# A nanobody against a response regulator

The target is a response regulator, possibly a single domain of it: MERKLTTFLAQDAQKQMNTLRHLVFHNILTLDSAQNTLTWWPEQKTIPLNEAQKRFFSCLLLRITSKRQIIATVWNESYPGISDNNYHQLLFQSRALLKRYGLPDGLLVTLPYHGVRLNEEKLMAITR

The starting nanobody, numbered sequentially rather than by an antibody scheme: EVQLVESGGGLVQAGGSLRLSCVASGIIDKYALMAWYRQPPGNERDWVATIIGRRPSYADSVKGRFTVSRDNAKNTLYLQMNSLEPEDTATYYCWDQQNQIWGQGTLVTVSS

The two are predicted to dock like this:
Amino acid sequence: MERKLTTFLAQDAQKQMNTLRHLVFHNILTLDSAQNTLTWWPEQKTIPLNEAQKRFFSCLLLRITSKRQIIATVWNESYPGISDNNYHQLLFQSRALLKRYGLPDGLLVTLPYHGVRLNEEKLMAITR
Amino acid sequence: EVQLVESGGGLVQAGGSLRLSCVASGIIDKYALMAWYRQPPGNERDWVATIIGRRPSYADSVKGRFTVSRDNAKNTLYLQMNSLEPEDTATYYCWDQQNQIWGQGTLVTVSS
């Protein structure tokens, strides 16, 4: 039952993400799901994303923070066969991507034993 | 709990105009993304227009004919639809990212 609900919610989230063209955090971040880009508005930098990264940042902008739910949403086609290692690699690669484009450190906050969220407080502070 | 209510749909002849409204029952952040989607009969829901703050974006199929705008004082999102074509026939939905909610939709029928 719990596995079926996770799969249903992930499929619903993916369907919604495929329908939505844009997701934002205020006037600071914009994700364009058709172009697979994340725009960092403070410095007008546009970051190309692969599909897994696009789905990952979509989760964060929709405030889906649970590791289990993120895995199921990002790799819905292969769930539940995806390991925690795949998740940790995606998180590491996403942090590296943001750093490579010069975004501030600490924008992705690990929630021990739970998952990850956007550092909304830091994002708001940077643009004040 | 925020709810979205669309209105302004109806039957219109090709070449005509309609203005859709989407009223939110609660306060929506002026930076929040609001958007219009449409679902043609028997098809999936398609993106029409997005407004982020005051900056609009449009699907290629409606660019130049449709205008999205918002009135933050009235918690209302608008879609002005001009030069309507039969292909524009659909149920139109608004979406609010802040609360992750959809309205119930308003039907637009464009006849030749």

All structures and binding effects described here come from prediction, not from measurement.

## The CDRs along the target's H22–V24 strand

The first step applies L33S/S57G/Q97R to the starting sequence, our initial working design. The binder's L33, in CDR1, lies against target H22, L23 and V24, while its S57, in CDR2, only grazes H22. Its Q97, in CDR3, touches L23 and V24 and hydrogen-bonds to the target backbone at V24 and L61. With these replacements, the binder is predicted to bind much more loosely. No reliable complex emerges. Lost nonpolar surface at 33 and a new charge at 97 are both plausible causes.

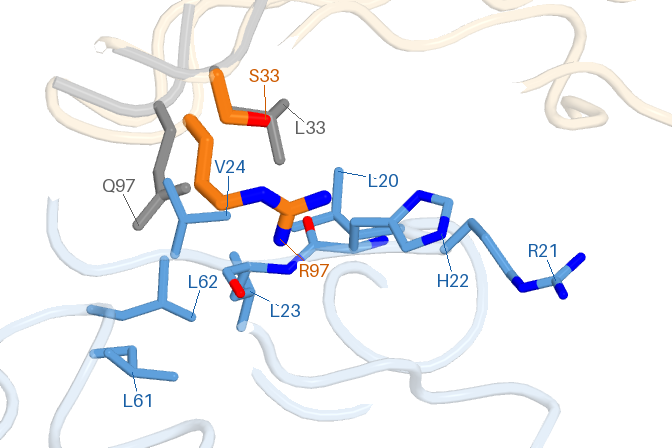
Q97R and L33S overlaid on the earlier pose near target H22, L23, V24 and L61, with old side chains gray, new ones orange and target residues blue. In every panel, a dashed line is a polar contact in that particular model; only those that persist from model to model count as bonds in the text.

Next comes T50->I in CDR2, where the threonine both touches target H22 and hydrogen-bonds to it. Built from the working design, this variant is predicted to be the far weaker binder, and its placement is uncertain. Isoleucine keeps threonine's branching but is larger and has no hydroxyl, so the hydrogen bond probably matters.

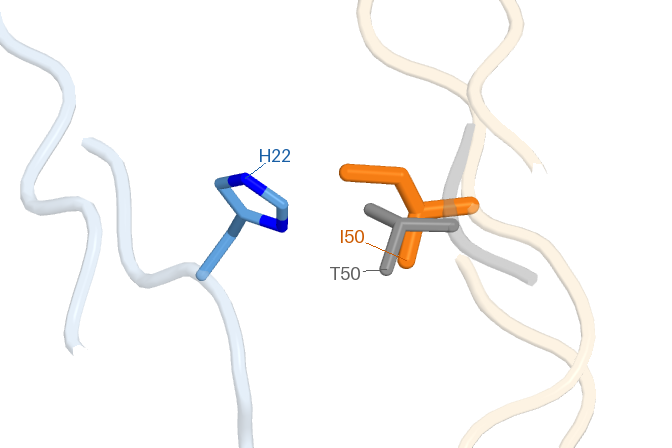
T50I beside target H22.

L33I/T50I/I52L alters the binder's L33 and T50, both in contact with target H22, and its I52, which rests on target V24. Should these replacements be made, recognition is expected to deteriorate sharply. The binder finds no settled position. T50->I is damaging enough alone, so we learn little about the other two.

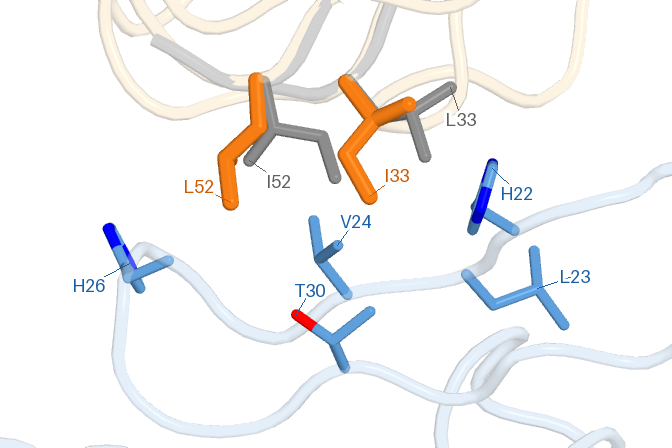
L33I and I52L overlaid on the earlier pose near target H22, L23, V24 and T30.

Q97->F replaces the amide that bonds to the target backbone at V24 and L61. Its predicted effect, judged against the working design, is a large reduction in binding, with no dependable pose. A phenyl ring might seem to suit these nonpolar neighbors, but their backbone groups need a polar partner, which it cannot supply.

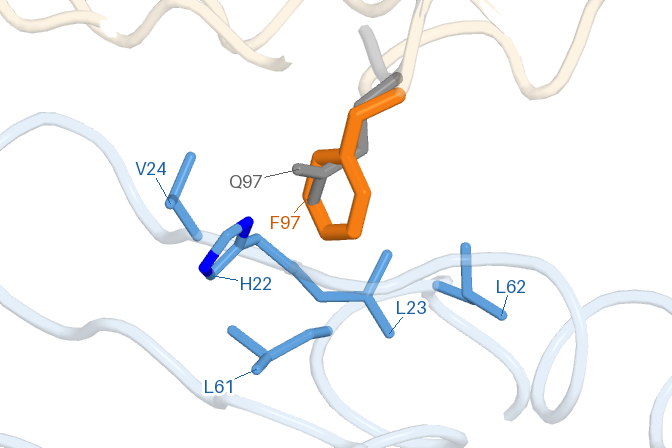
Q97F overlaid on the earlier pose near target L23, V24 and L61.

Y31L/S57I/Q97L puts aliphatic side chains in place of the binder's Y31, which lies against target H26 and N27, its S57 at the edge of H22, and its backbone-bonding Q97. The modelled binding is much looser, and the complex is poorly defined. Leucine cannot make Q97's side-chain hydrogen bonds either, though the other replacements may contribute.

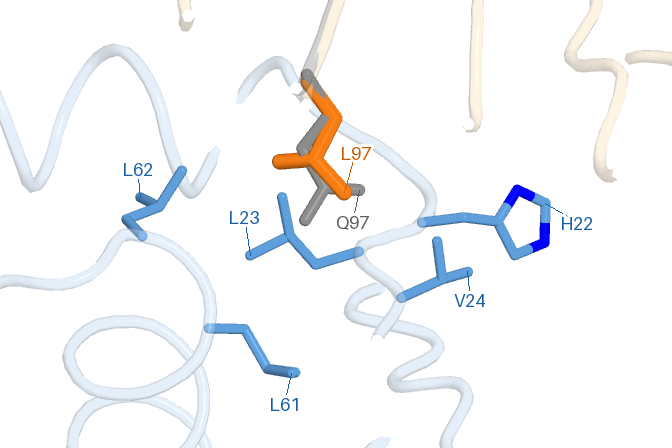
Q97L overlaid on the earlier pose near target L23, V24 and L61.

Y31I/L33K/I52T changes binder residues that together cover target H22 through V24, H26 and N27. The variant is predicted to be much weaker than the working design and has no trustworthy placement. Polar side chains at 33 and 52 may be poor company for target V24, but this step cannot separate the causes. The starting sequence remains the working design.

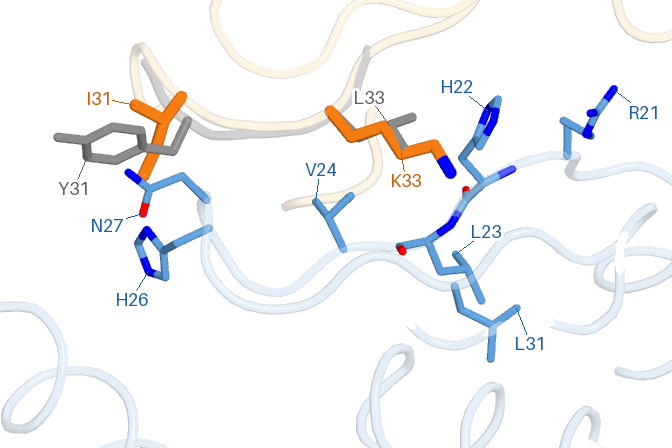
L33K and Y31I overlaid on the earlier pose near target H22, V24, H26 and N27.

## CDR3 at target L62, and CDR1 at target H26

Consider Q100->F in CDR3, where the glutamine touches target L62 and hydrogen-bonds to its backbone. With this replacement, recognition is predicted to improve, and the variant becomes the working design. F100 lies against target L62 and R63, while the binder's L33 and W95 lose contact with target L23. The ring's nonpolar surface apparently makes up for the lost hydrogen bond.

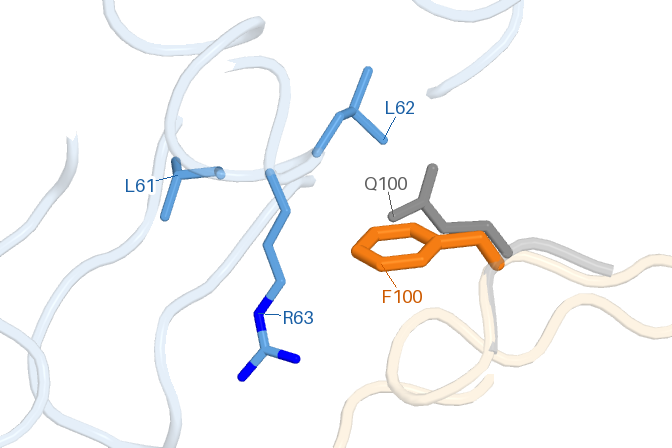
Q100F beside target L61, L62 and R63.

Y31F/A32P/F100Q removes the hydroxyl from the binder's Y31, next to target H26 and N27, and puts proline at A32, which has no steady target contact. It also withdraws the ring from target L62 and R63. The computed effect on binding is an improvement, so this becomes the working design.

Q100 regains its bond to the L62 backbone, F31 only brushes H26, and P32 makes no lasting contact. With position 100 back to its original residue, the gain over the start belongs to the CDR1 pair. The contacts do not explain it, although proline may stiffen the loop in a useful shape.

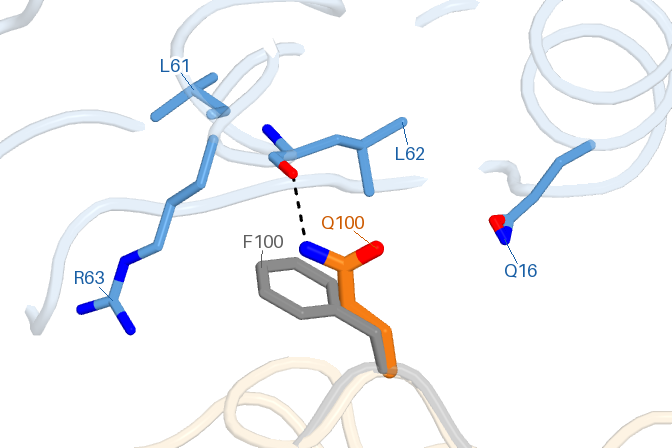
F100Q beside target L61, L62 and R63.

## CDR2 near target W41, H22 and V24

R55->W replaces a binder arginine that makes slight contact with target W41. The binder is now predicted to hold the target far more loosely, with no clear pose. So faint a contact does not explain the loss. Perhaps the rigid indole fits poorly where a flexible, charged chain can reach solvent.

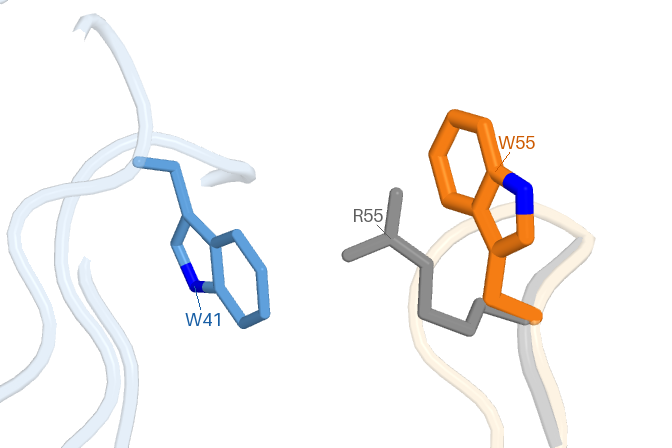
R55W overlaid on the earlier pose near target W41.

S57->E lengthens the binder side chain that skims target H22. Compared with the working design, the variant is the weaker binder in prediction. E57 does make fuller contact with H22, but the cost of taking water away from a carboxylate may outweigh that benefit.

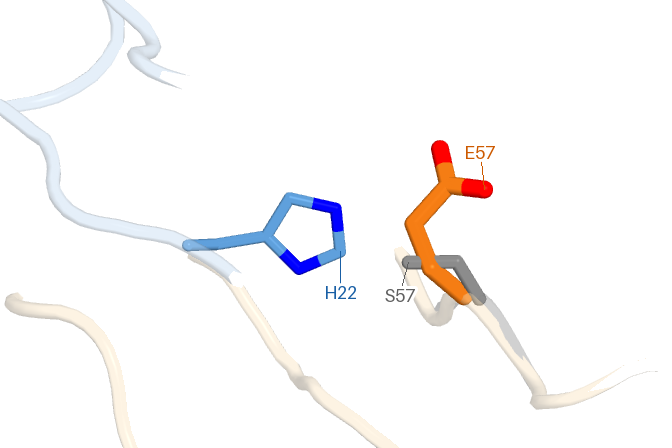
S57E beside target H22.

I52->Y puts an aromatic ring where the binder's isoleucine meets target V24. Should it be made, recognition is expected to deteriorate. Y52 still touches V24, so the contacts offer no clear explanation, though a compact side chain may simply fit better.

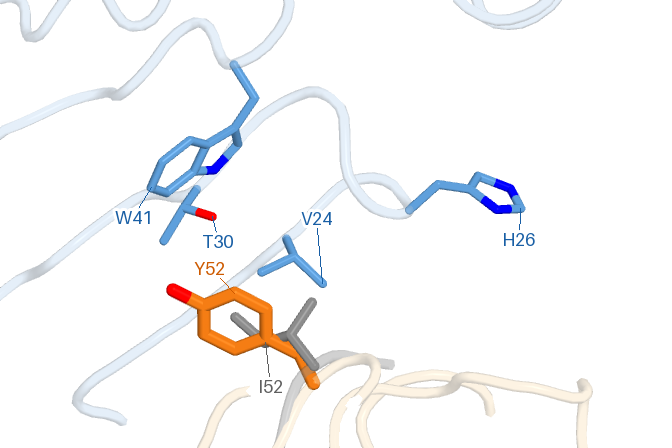
I52Y beside target V24, H26, T30 and W41.

## CDR1 and CDR3 from target H22 to H26

F31->I exchanges the binder ring that brushes target H26 for a branched chain. The predicted effect is roughly neutral, and the working design keeps F31. I31 has no steady target contact, which suggests that the ring's light touch contributes little here.

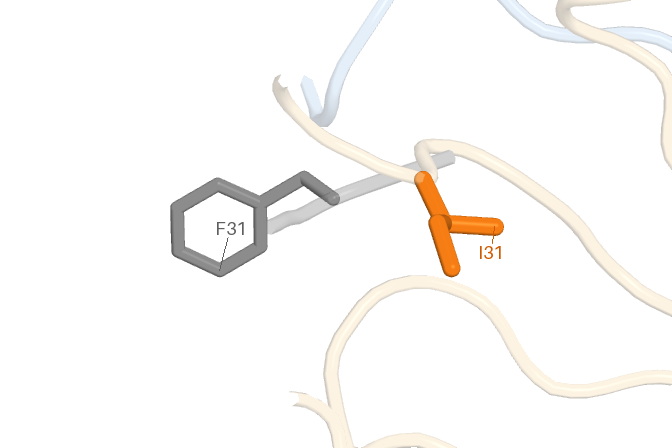
F31I with the old binder laid onto the new pose, where no target residue is close enough to be drawn.

D29->E extends a CDR1 residue that hydrogen-bonded to target H26 at the start but has no persistent contact in the working design. The variant is predicted to bind about as well as that design, and D29 stays. E29 makes no stable contact either, so the same charge at a slightly longer reach probably changes little.

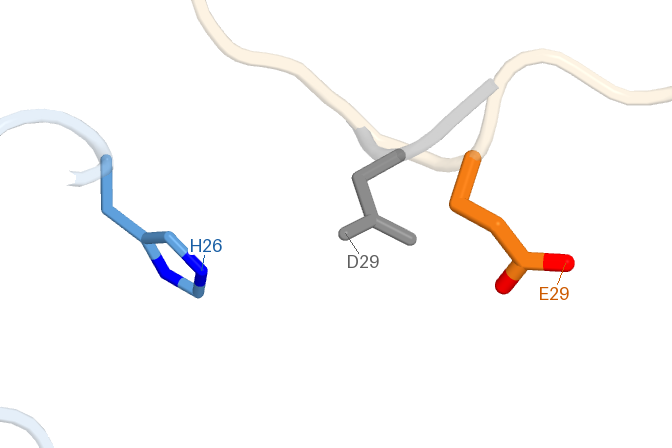
D29E near target H26.

F31Y/L33W/Q97M restores the binder's tyrosine near target H26, enlarges L33 over target H22, L23 and V24, and replaces the Q97 amide that bonds to the target backbone. This variant is predicted to be by far the weaker binder, and it cannot be placed reliably. Losing the amide could suffice, so tryptophan at 33 cannot be judged separately.

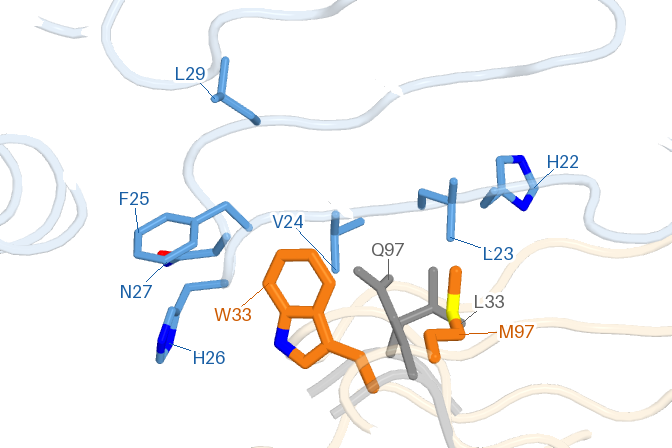
L33W and Q97M overlaid on the earlier pose near target H22, L23, V24 and H26.

Q97->K offers an amine in place of the binder amide that bonds to target V24 and L61. With it, predicted recognition deteriorates severely, and no convincing complex forms. Polarity alone seems insufficient. Glutamine is neutral and can both donate and accept hydrogen bonds, whereas lysine only donates and brings a charge into nonpolar surroundings.

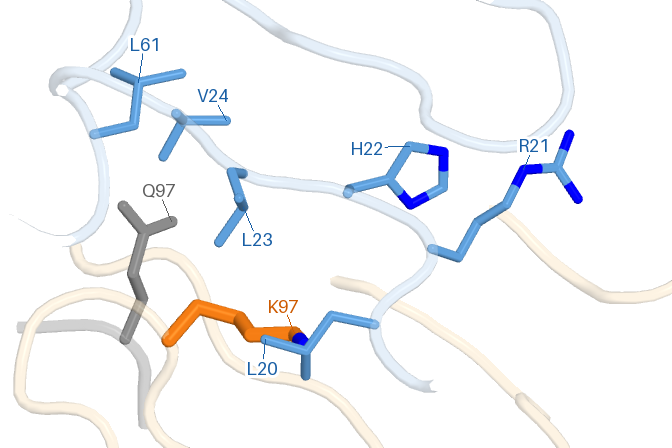
Q97K overlaid on the earlier pose near target L23, V24 and L61.

L33->F changes only the binder leucine lying across target H22, L23 and V24. Its computed effect on binding is an improvement, and it joins the working design. F33 contacts H22 and V24 but not L23, and the binder's I52 gains contact with target N27. A flat ring probably covers this stretch of strand better while seating CDR2 a little differently.

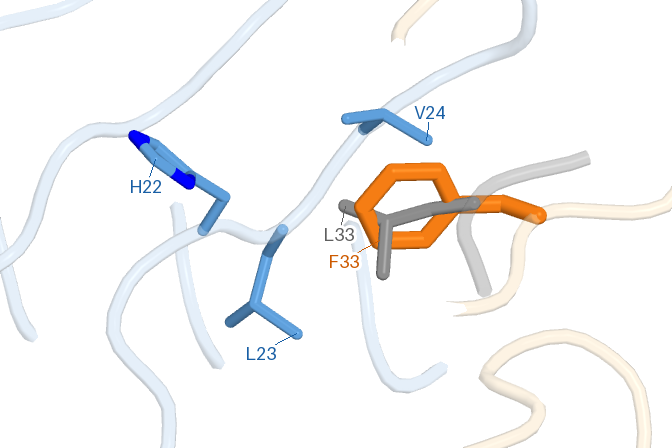
L33F beside target H22, L23 and V24.

## The flanks of the strand: target Q16, L20 and N27

F31W/T50V/I52L alters the binder's F31, now resting on target H26, its T50, bonded to H22, and its I52, which touches V24, N27 and T30. Binding is predicted to be much looser.

W31 has no steady contact, V50 touches target H22 without a hydrogen bond, and L52 meets H22 and T30. The binder's F33 loses H22, its W95 loses Q16, and its Y37 switches its hydrogen bond from the backbone of target R21 to that of L20. The missing hydroxyl at 50 recalls T50->I, but any of the replacements could contribute.

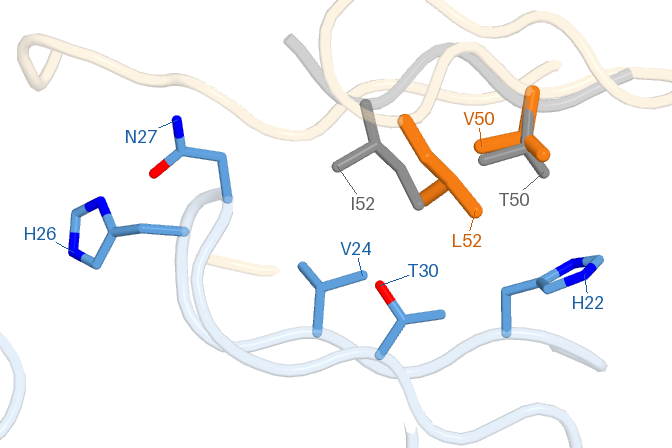
I52L and T50V beside target H22, V24, N27 and T30.

W95->F shrinks the CDR3 ring that spans target Q16 and L20. Against the working design, this variant is predicted to be far weaker. F95 retains only L20. The binder's F33 leaves target H22 for H26 and N27, its Q98 reaches H26, and its F31 and Y37 lose H26 and T19, respectively. The larger indole seems to keep the whole interface aligned.

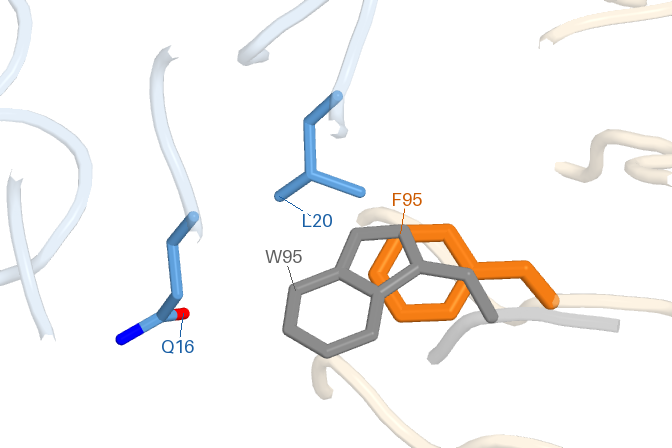
W95F beside target Q16 and L20.

G53->R adds a side chain to a CDR2 glycine whose backbone hydrogen-bonds to target N27. Should it be made, recognition is expected to deteriorate. R53 bonds to the N27 backbone and touches N27 and W41. The binder also gains a salt bridge from its E44 to target K15, a bond from its Y37 to the L20 backbone, and contact between its I52 and W41.

However, the binder's F31, F33 and Y37 lose target H26, H22 and T19, respectively. Making room for arginine probably shifts the binder off contacts worth more than the new ones.

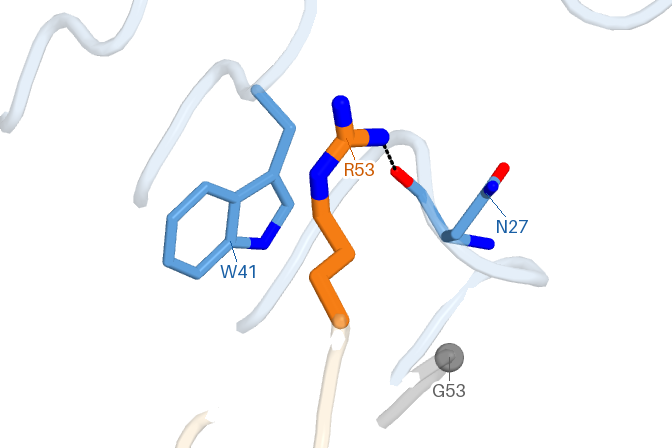
G53R beside target N27 and W41.

## What the target asks of a binder

The best design carries Y31F/A32P/L33F. It is predicted to bind far better than the start, with a confidently modelled interface.

Its sequence is: EVQLVESGGGLVQAGGSLRLSCVASGIIDKFPFMAWYRQPPGNERDWVATIIGRRPSYADSVKGRFTVSRDNAKNTLYLQMNSLEPEDTATYYCWDQQNQIWGQGTLVTVSS

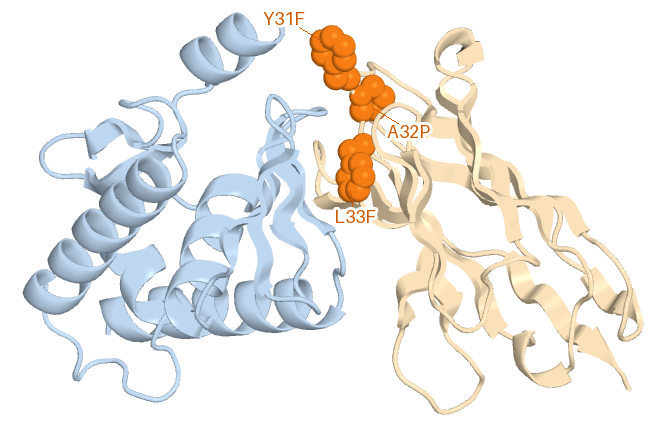
The final complex, with the target pale blue, the binder pale orange and side chains that differ from the start as orange spheres.

The predictions favor nonpolar cover over the target's H22–V24 strand, anchored by small or neutral hydrogen-bonding side chains. On the binder, that means phenylalanine at 33 and isoleucine at 52 for cover, threonine at 50 for target H22, and glutamine at 97 for the backbone of target V24 and L61. They also favor tryptophan at 95 across target Q16 and L20, and glycine at 53 beside target N27. The binder's framework residues Y37, R45, W47 and W102 contact the target from T19 to H22, though no step tests them.

In CDR1, F31 and P32 are favored as a pair, with room for isoleucine at 31 and glutamate at 29. Position 100 accepts glutamine or phenylalanine against target L62, although phenylalanine is untested alongside the final CDR1.

The predictions argue against losing the hydroxyl at 50, replacing the amide at 97 or shrinking the ring at 95. They also disfavor the larger CDR2 side chains tried alone at 52, 53, 55 and 57, even where these add contacts.